The target was the DUF2158 domain-containing protein of Dyadobacter sp. CECT 9275.

Target sequence: MKVPNTFPRNYSNPEWCPIQIYRKGDTIVLKLNKYHVPLSPGAGNAMESEDHPILGKVILHFHPIANVVFVSLFGEVIRFNEDTCLN

Starting minibinder sequence: SYEEVAKEALKTLERILNASPKGLSEKEKKEIMDYLRKLLEKYADKPDGKIYAKDFDKVMDEFEEKYKNALDPFDLRLIRLNRRYKFVPNN

Computed backbone of the complex, before any changes:
């Protein structure tokens, strides 16, 4: 699945923060901690932001098979696993 | 360059402070900014004029220790993510 069509979707990385990907109207938005970053389609299976005043340009990649997303932030790639566990 | 690394770290901190939901006073913002600036200046006299990754890590460790209760850990991580600039490996 390239880009999910059911929202919101929640992901986490224990070294960072939980994130949420949600739809606001026709726009996909990434919630990264307290920051809300509108995204538009990028290359391939990627979505990307305009330059955010604090976060810079953010790129979101959906894993083609696993319930995982990768967030590129300042040139670093951070893996977030989908929150499906209720522990 | 060291100057570019320092400039970007301070710019990121300033943006974080200005967007803070706490509504920090200009005096509080200046104090926090001045502390990071002073830490960055502590490492400015490297013989080759470059910042090493471990030296920037030391700056951020000291900064976080002082402000870990005043600043969001995520924001502190953002300042530390100054990876658009080339750091010299630790010697």
């Amino acid at each position: 699945m390239k880009v999910p069509n059911t929202f919101p979707r929640n992901y986490s990385n224990p070294e960072w923060c939980p994130i949420q990907i949600y739809r606001k109207g026709d726009t996909i938005v990434l919630k990264l901690n307290k920051y809300h970053v509108p995204l538009s389609p990028g290359a391939g299976n990627a979505m990307e932001s305009e330059d955010h005043p604090i976060l810079g340009k953010v790129i979101l990649h959906f894993h083609p098979i696993a319930n995982v997303v990768f967030v590129s932030l300042f040139g670093e790639v951070i893996r977030f696993n989908e929150d499906t566990c209720l522990n | 360059s060291y100057e570019e690394v320092a400039k970007e770290a301070l710019k990121t901190l300033e943006r974080i402070l200005n967007a803070s939901p706490k509504g920090l006073s200009e005096k509080e913002k200046k104090e926090i900014m001045d502390y990071l600036r002073k830490l960055l200046e502590k490492y400015a006299d490297k013989p080759d004029g470059k910042i090493y990754a471990k030296d920037f890590d030391k700056v951020m460790d000291e900064f976080e220790e002082k402000y870990k209760n005043a600043l969001d850990p995520f924001d502190l991580r953002l300042i530390r993510l100054n990876r658009r600039y080339k750091f010299v490996p630790n010697n």

All structures and effects on binding were computed from predicted interfaces rather than measured.

## Variant 1

The binder received glutamine in place of Arg15 in helix 1 and, in helix 4, leucine in place of Asn82, phenylalanine in place of Arg83 and alanine in place of Arg84. Together these changes were predicted to strengthen binding, and the variant became the running best.

Arg15 had hydrogen-bonded to the backbone of target Pro53, whereas Gln15 lay against target Ile54, joined by binder Thr12 and Ile16. Leu82 reached target Phe74, where asparagine had made no lasting contact; positions 83 and 84 remained without steady partners. Binder Arg77 gained packing against target Glu15, while binder Phe74, Asp75 and Leu78 lost contacts with target Leu55, Tyr35 and Leu73, respectively. Better coverage of hydrophobic side chains may explain the gain, although no change was isolated.

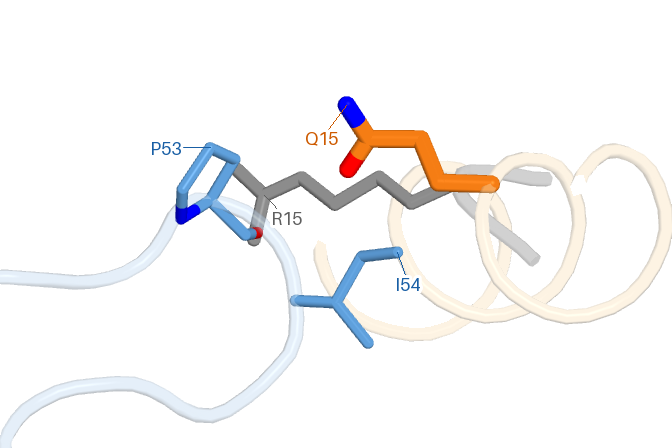
Glutamine in place of Arg15 near target Pro53 and Ile54, with the old side chain gray, the new one orange and target residues blue. Only one of the repeated predictions is pictured each time, with dashes for its possible hydrogen bonds; some don't hold up in repeat predictions, and the text doesn't count them.

## Variant 2

Leucine in place of Gln15, phenylalanine in place of Ile16, tryptophan in place of Phe74 and glutamine in place of Asp75 were predicted to weaken binding greatly. Binder Gln15 and Ile16 had covered target Ile54. In helix 4, binder Phe74 had nestled among target Trp16, Cys17, Leu32, Asn33 and Tyr35, and Asp75 had formed a salt bridge with target Lys34. The variant could not be placed reliably, so crowding and lost charge pairing were only possible causes.

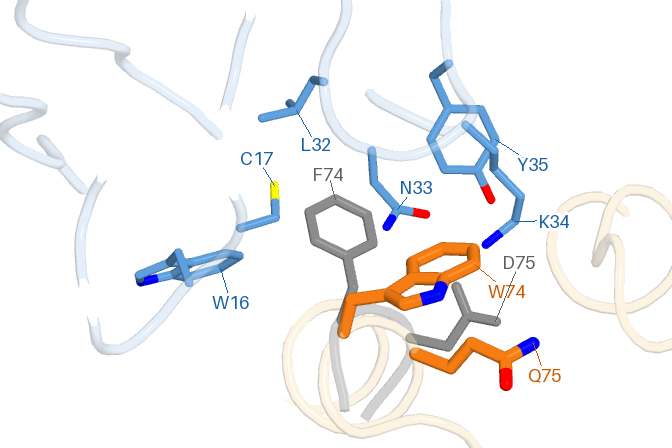
Tryptophan in place of Phe74 and glutamine in place of Asp75, overlaid on the earlier pose near target Trp16, Lys34 and Tyr35.

## Variant 3

On its own, leucine in place of binder Asp75 was predicted to weaken binding severely. No dependable binding mode emerged. Leucine is similar to aspartate in shape but uncharged, suggesting that target Lys34 needed an acidic partner here.

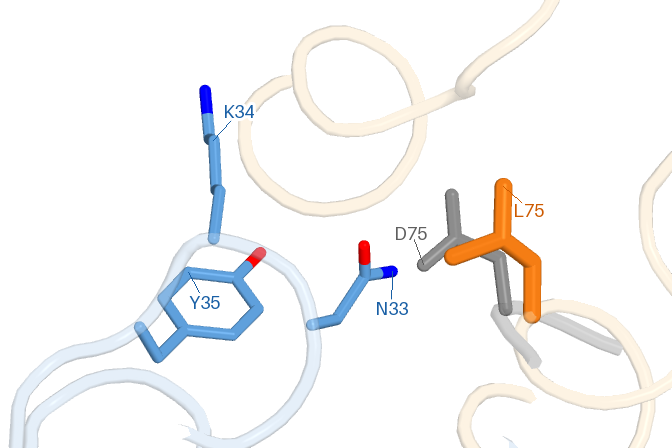
Leucine in place of Asp75, beside target Asn33, Lys34 and Tyr35.

## Variant 4

With threonine in place of Ala19 and leucine in place of Phe74, the binder was predicted to bind far more weakly. Ala19, in helix 1, had rested against target Lys34; the new contacts were too uncertain to read. Leucine may have filled the site between target Trp16 and Tyr35 less well than a flat ring, although threonine could also have contributed.

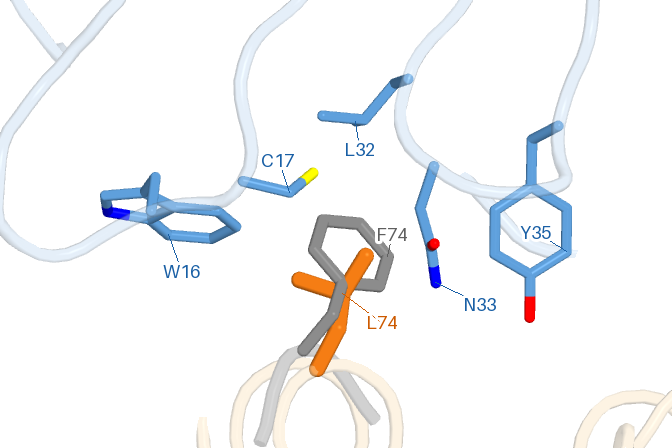
Leucine in place of binder Phe74, among target Trp16, Cys17, Leu32, Asn33 and Tyr35.

## Variant 5

Alanine in place of Leu81, in binder helix 4, was predicted to strengthen binding and was carried forward. Leucine had touched target Trp16, Leu73, Phe74 and Glu76; alanine retained Trp16 and Phe74. Binder Arg77 exchanged a hydrogen bond to the backbone of target Glu15 for a salt bridge with target Glu76, and binder Ala19 settled against target Tyr35. The smaller side chain plausibly made room for that charge pair.

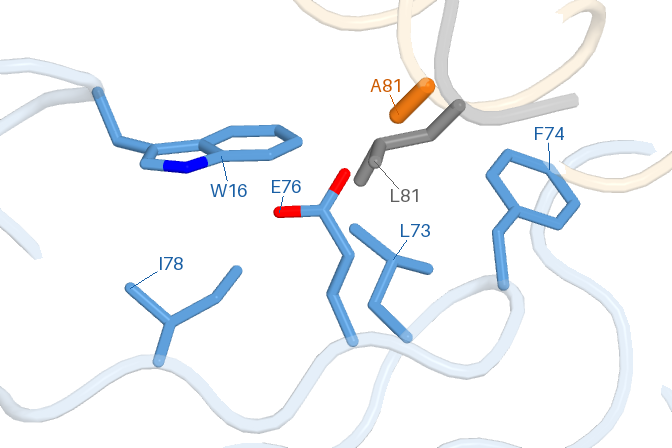
Alanine in place of Leu81, facing target Trp16, Leu73, Phe74 and Glu76.

## Variant 6

Leucine in place of binder Ala19 left predicted binding about the same, and the running best kept alanine. Leucine maintained the contact with target Tyr35 and extended to Ile54, but this extra packing brought no evident benefit.

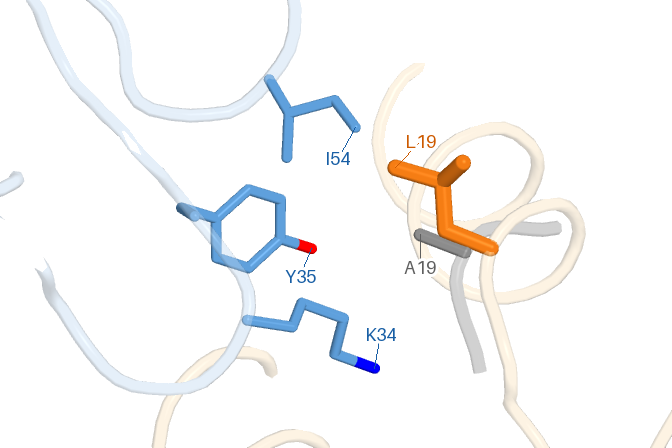
Leucine in place of Ala19, near target Lys34, Tyr35 and Ile54.

## Variant 7

Binder helix 4 received tyrosine in place of Phe74, serine in place of Asp75, tyrosine in place of Ala81 and phenylalanine in place of Tyr85. Binding was predicted to weaken sharply. Tyr85 had lain against target Phe74 and Gly75, but the variant's placement was unreliable. Removing the charge facing target Lys34 and returning bulk to position 81 were both plausible causes.

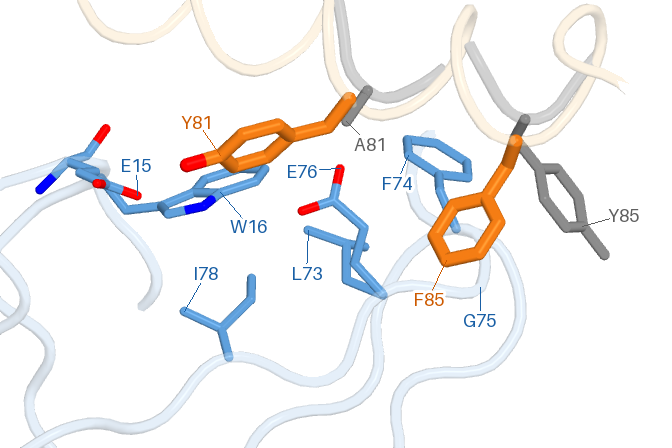
Tyrosine in place of Ala81 and phenylalanine in place of Tyr85, overlaid on the earlier pose near target Trp16, Phe74 and Gly75.

## Variant 8

Valine in place of binder Ala19, combined with tyrosine in place of Asp75, was predicted to weaken binding greatly. The complex was poorly defined. Because position 19 had tolerated leucine beside target Tyr35, losing the aspartate's bridge to target Lys34 seemed the likelier cause.

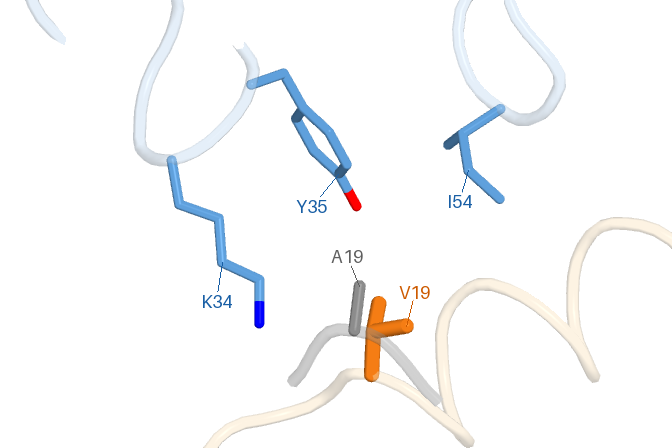
Valine in place of Ala19, near target Lys34, Tyr35 and Ile54.

## Variant 9

This binder carried serine in place of Thr12, leucine in place of Ala19, phenylalanine in place of Arg77 and proline in place of Ala81. Much weaker binding was predicted, with no trustworthy arrangement of the chains. Thr12 had touched target Ile54, while Arg77 had lain against target Trp16 and paired with Glu76. Phenylalanine could not supply that charge, and proline may have distorted helix 4.

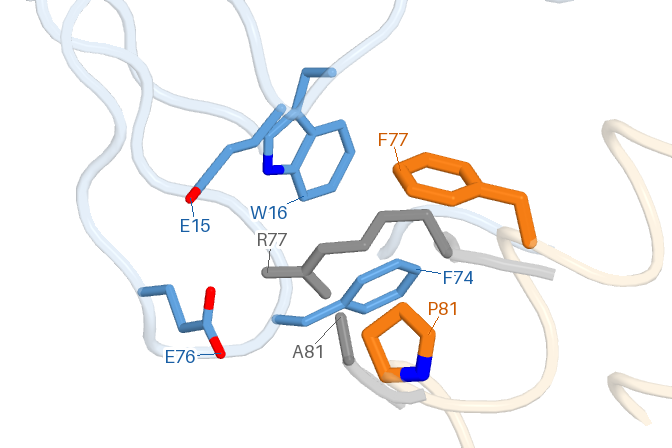
Phenylalanine in place of Arg77 and proline in place of Ala81, near target Glu15, Trp16, Phe74 and Glu76.

## Variant 10

Lysine in place of both Asp72 and Arg77 of the binder was predicted to weaken binding severely. Asp72, in a loop, had formed a salt bridge with target Lys34. New contacts could not be assigned, but Lys72 may have repelled that residue, and Lys77 may have fitted target Trp16 and Glu76 less well than arginine's flat, charged tip.

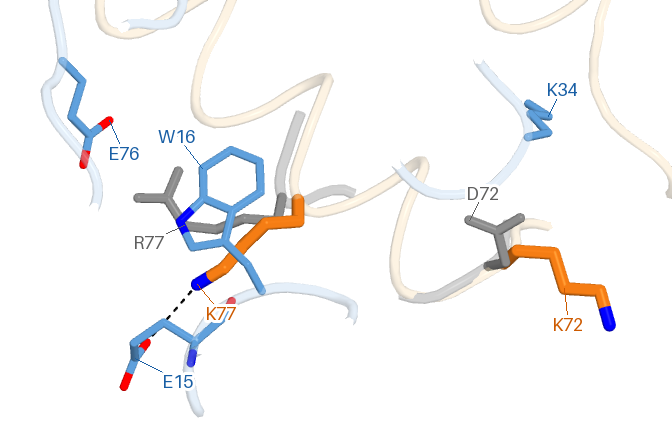
Lysine in place of Asp72 and Arg77, near target Glu15, Trp16, Lys34 and Glu76.

## Variant 11

Asparagine in place of Ile16, in binder helix 1, was predicted to weaken binding. Packing against target Ile54 gave way to a hydrogen bond with target Tyr35, and binder Asp72 lost its bridge to target Lys34. The polar contact apparently did not make up for the lost hydrophobic one.

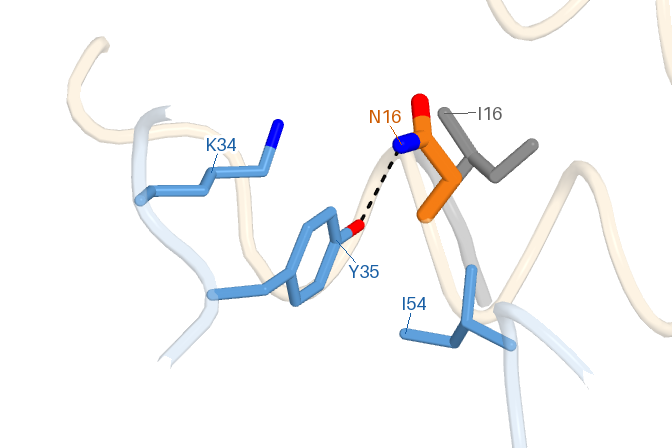
Asparagine in place of Ile16, beside target Lys34, Tyr35 and Ile54.

## Variant 12

For histidine in place of binder Phe74 and tyrosine in place of Leu78, the prediction was far weaker binding. Leu78 had contacted target Tyr35, Leu55 and Phe74. The variant did not dock convincingly, perhaps because both changes brought polar groups to largely hydrophobic surfaces.

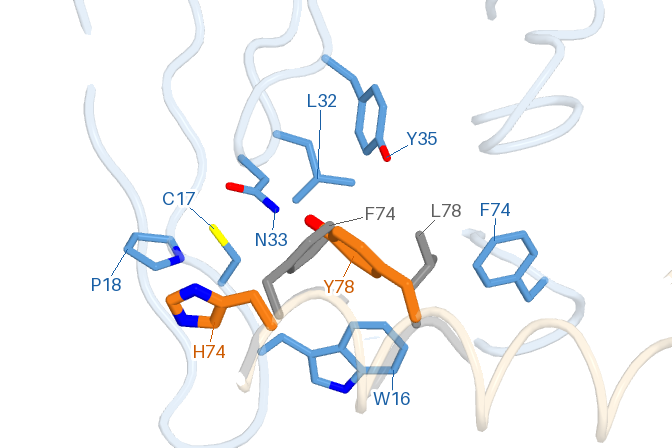
Histidine in place of binder Phe74 and tyrosine in place of Leu78, near target Trp16, Leu32, Tyr35 and Phe74.

## Variant 13

Threonine in place of Ser20 and histidine in place of Asp72, both at binder loop positions, were predicted to weaken binding greatly. Thr20, like serine, only grazed target Lys34; His72 lacked the bridge to that lysine and merely brushed target Asn33. Binder Ala19 traded packing against target Tyr35 for a backbone hydrogen bond with Lys34. Reduced negative charge near the lysine may have been responsible.

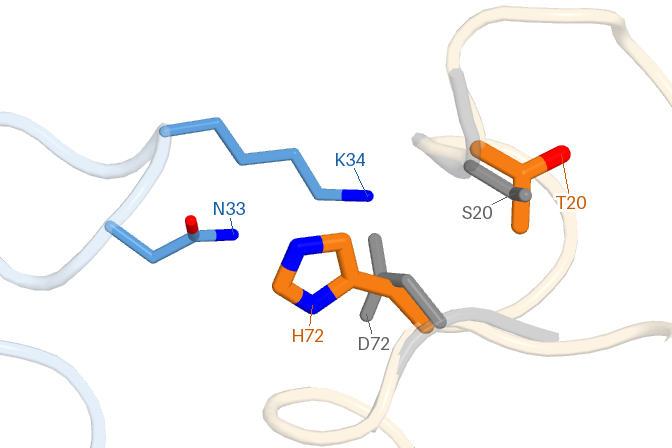
Histidine in place of Asp72 and threonine in place of Ser20, near target Asn33 and Lys34.

## Variant 14

Arginine in place of Glu4, in binder helix 1, and glutamate in place of Asp72 were predicted to strengthen binding, giving a new running best. Position 4 had no stable target contact before or after, and Glu72 gave up the bridge to target Lys34, so the contacts did not explain the gain. Set beside lysine and histidine, glutamate suggested that negative charge here mattered more than a direct bridge, although none was tested alone.

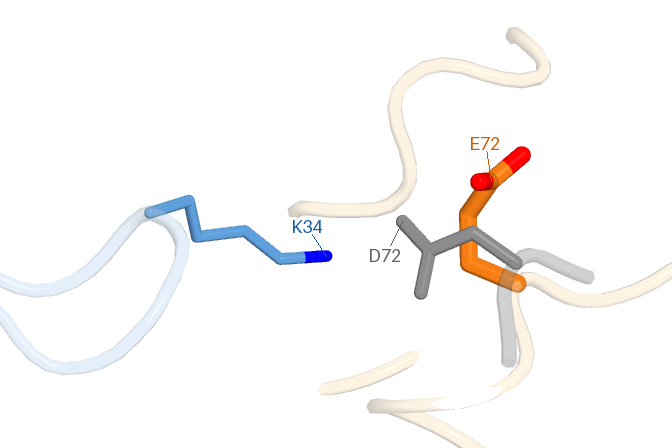
Glutamate in place of Asp72, with target Lys34.

## Variant 15

With tryptophan in place of binder Ala19 and tyrosine in place of Phe74, binding was predicted to weaken sharply. Ala19 had only skimmed target Lys34 and Tyr35, and the variant's position was uncertain. Tryptophan's bulk there, or an added hydroxyl in the site around target Leu32, may have been hard to accommodate.

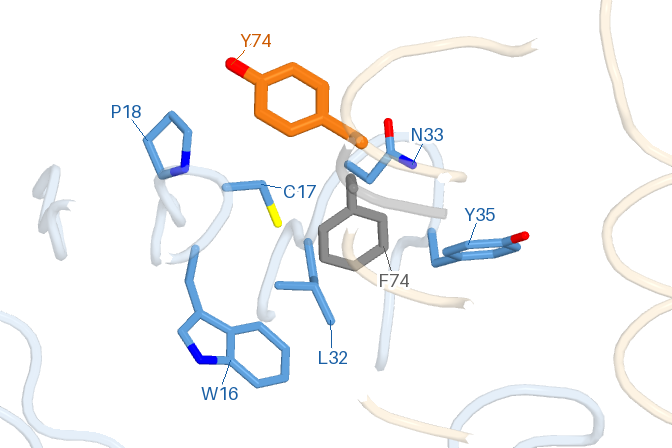
Tyrosine in place of binder Phe74, among target Trp16, Cys17, Leu32 and Tyr35.

## Variant 16

Leucine in place of Phe74, tyrosine in place of Arg77, serine in place of Leu78 and phenylalanine in place of Tyr85, all in binder helix 4, were predicted to weaken binding greatly. No reliable complex was obtained. Arg77 had bridged target Glu15 and Glu76, which tyrosine could not do, and the smaller residues at 74 and 78 probably reduced hydrophobic packing.

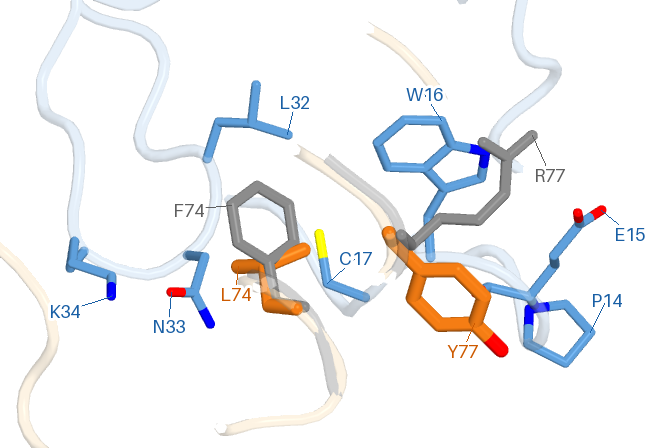
Leucine in place of binder Phe74 and tyrosine in place of Arg77, overlaid on the earlier pose near target Glu15, Trp16 and Leu32.

## Resulting design

Variant 14 was the best overall, with predicted binding far stronger than at the start. It combined Arg4, Gln15, Glu72, Ala81, Leu82, Phe83 and Ala84.

Final sequence: SYERVAKEALKTLEQILNASPKGLSEKEKKEIMDYLRKLLEKYADKPDGKIYAKDFDKVMDEFEEKYKNALEPFDLRLIRALFAYKFVPNN

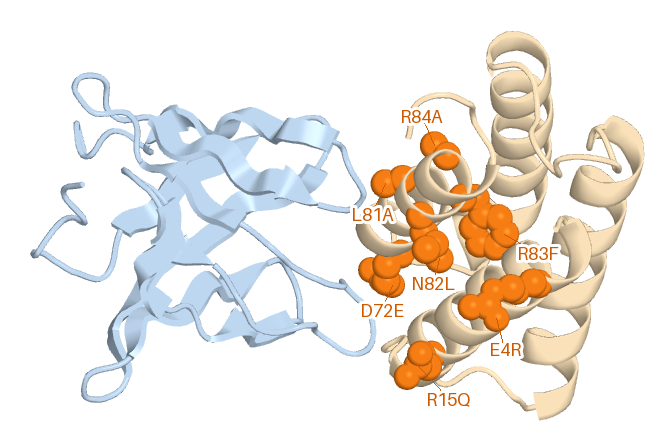
The final complex, with the target pale blue, the binder pale orange and side chains differing from the start as orange spheres.

The predictions favored an interface carried by binder helix 4. Asp75, opposite target Lys34, had the clearest support, because replacing it alone was very costly. They also favored phenylalanine at 74, against target Trp16, Leu32 and Tyr35, and arginine at 77, lying on target Trp16 and pairing with Glu15 and Glu76, although these positions were changed only alongside others. Small Ala81 was preferred to leucine and, with binder Leu78, Leu82 and Tyr85, gave target Phe74 a largely hydrophobic surround.

In helix 1, Thr12, Gln15 and Ile16 covered target Ile54, with a hydrophobic side chain preferred at 16, while loop position 72 appeared best kept acidic. The predictions argued against neutralizing Asp75, making position 16 polar or enlarging Ala81 and, less directly, against replacing binder Phe74, even with another aromatic residue.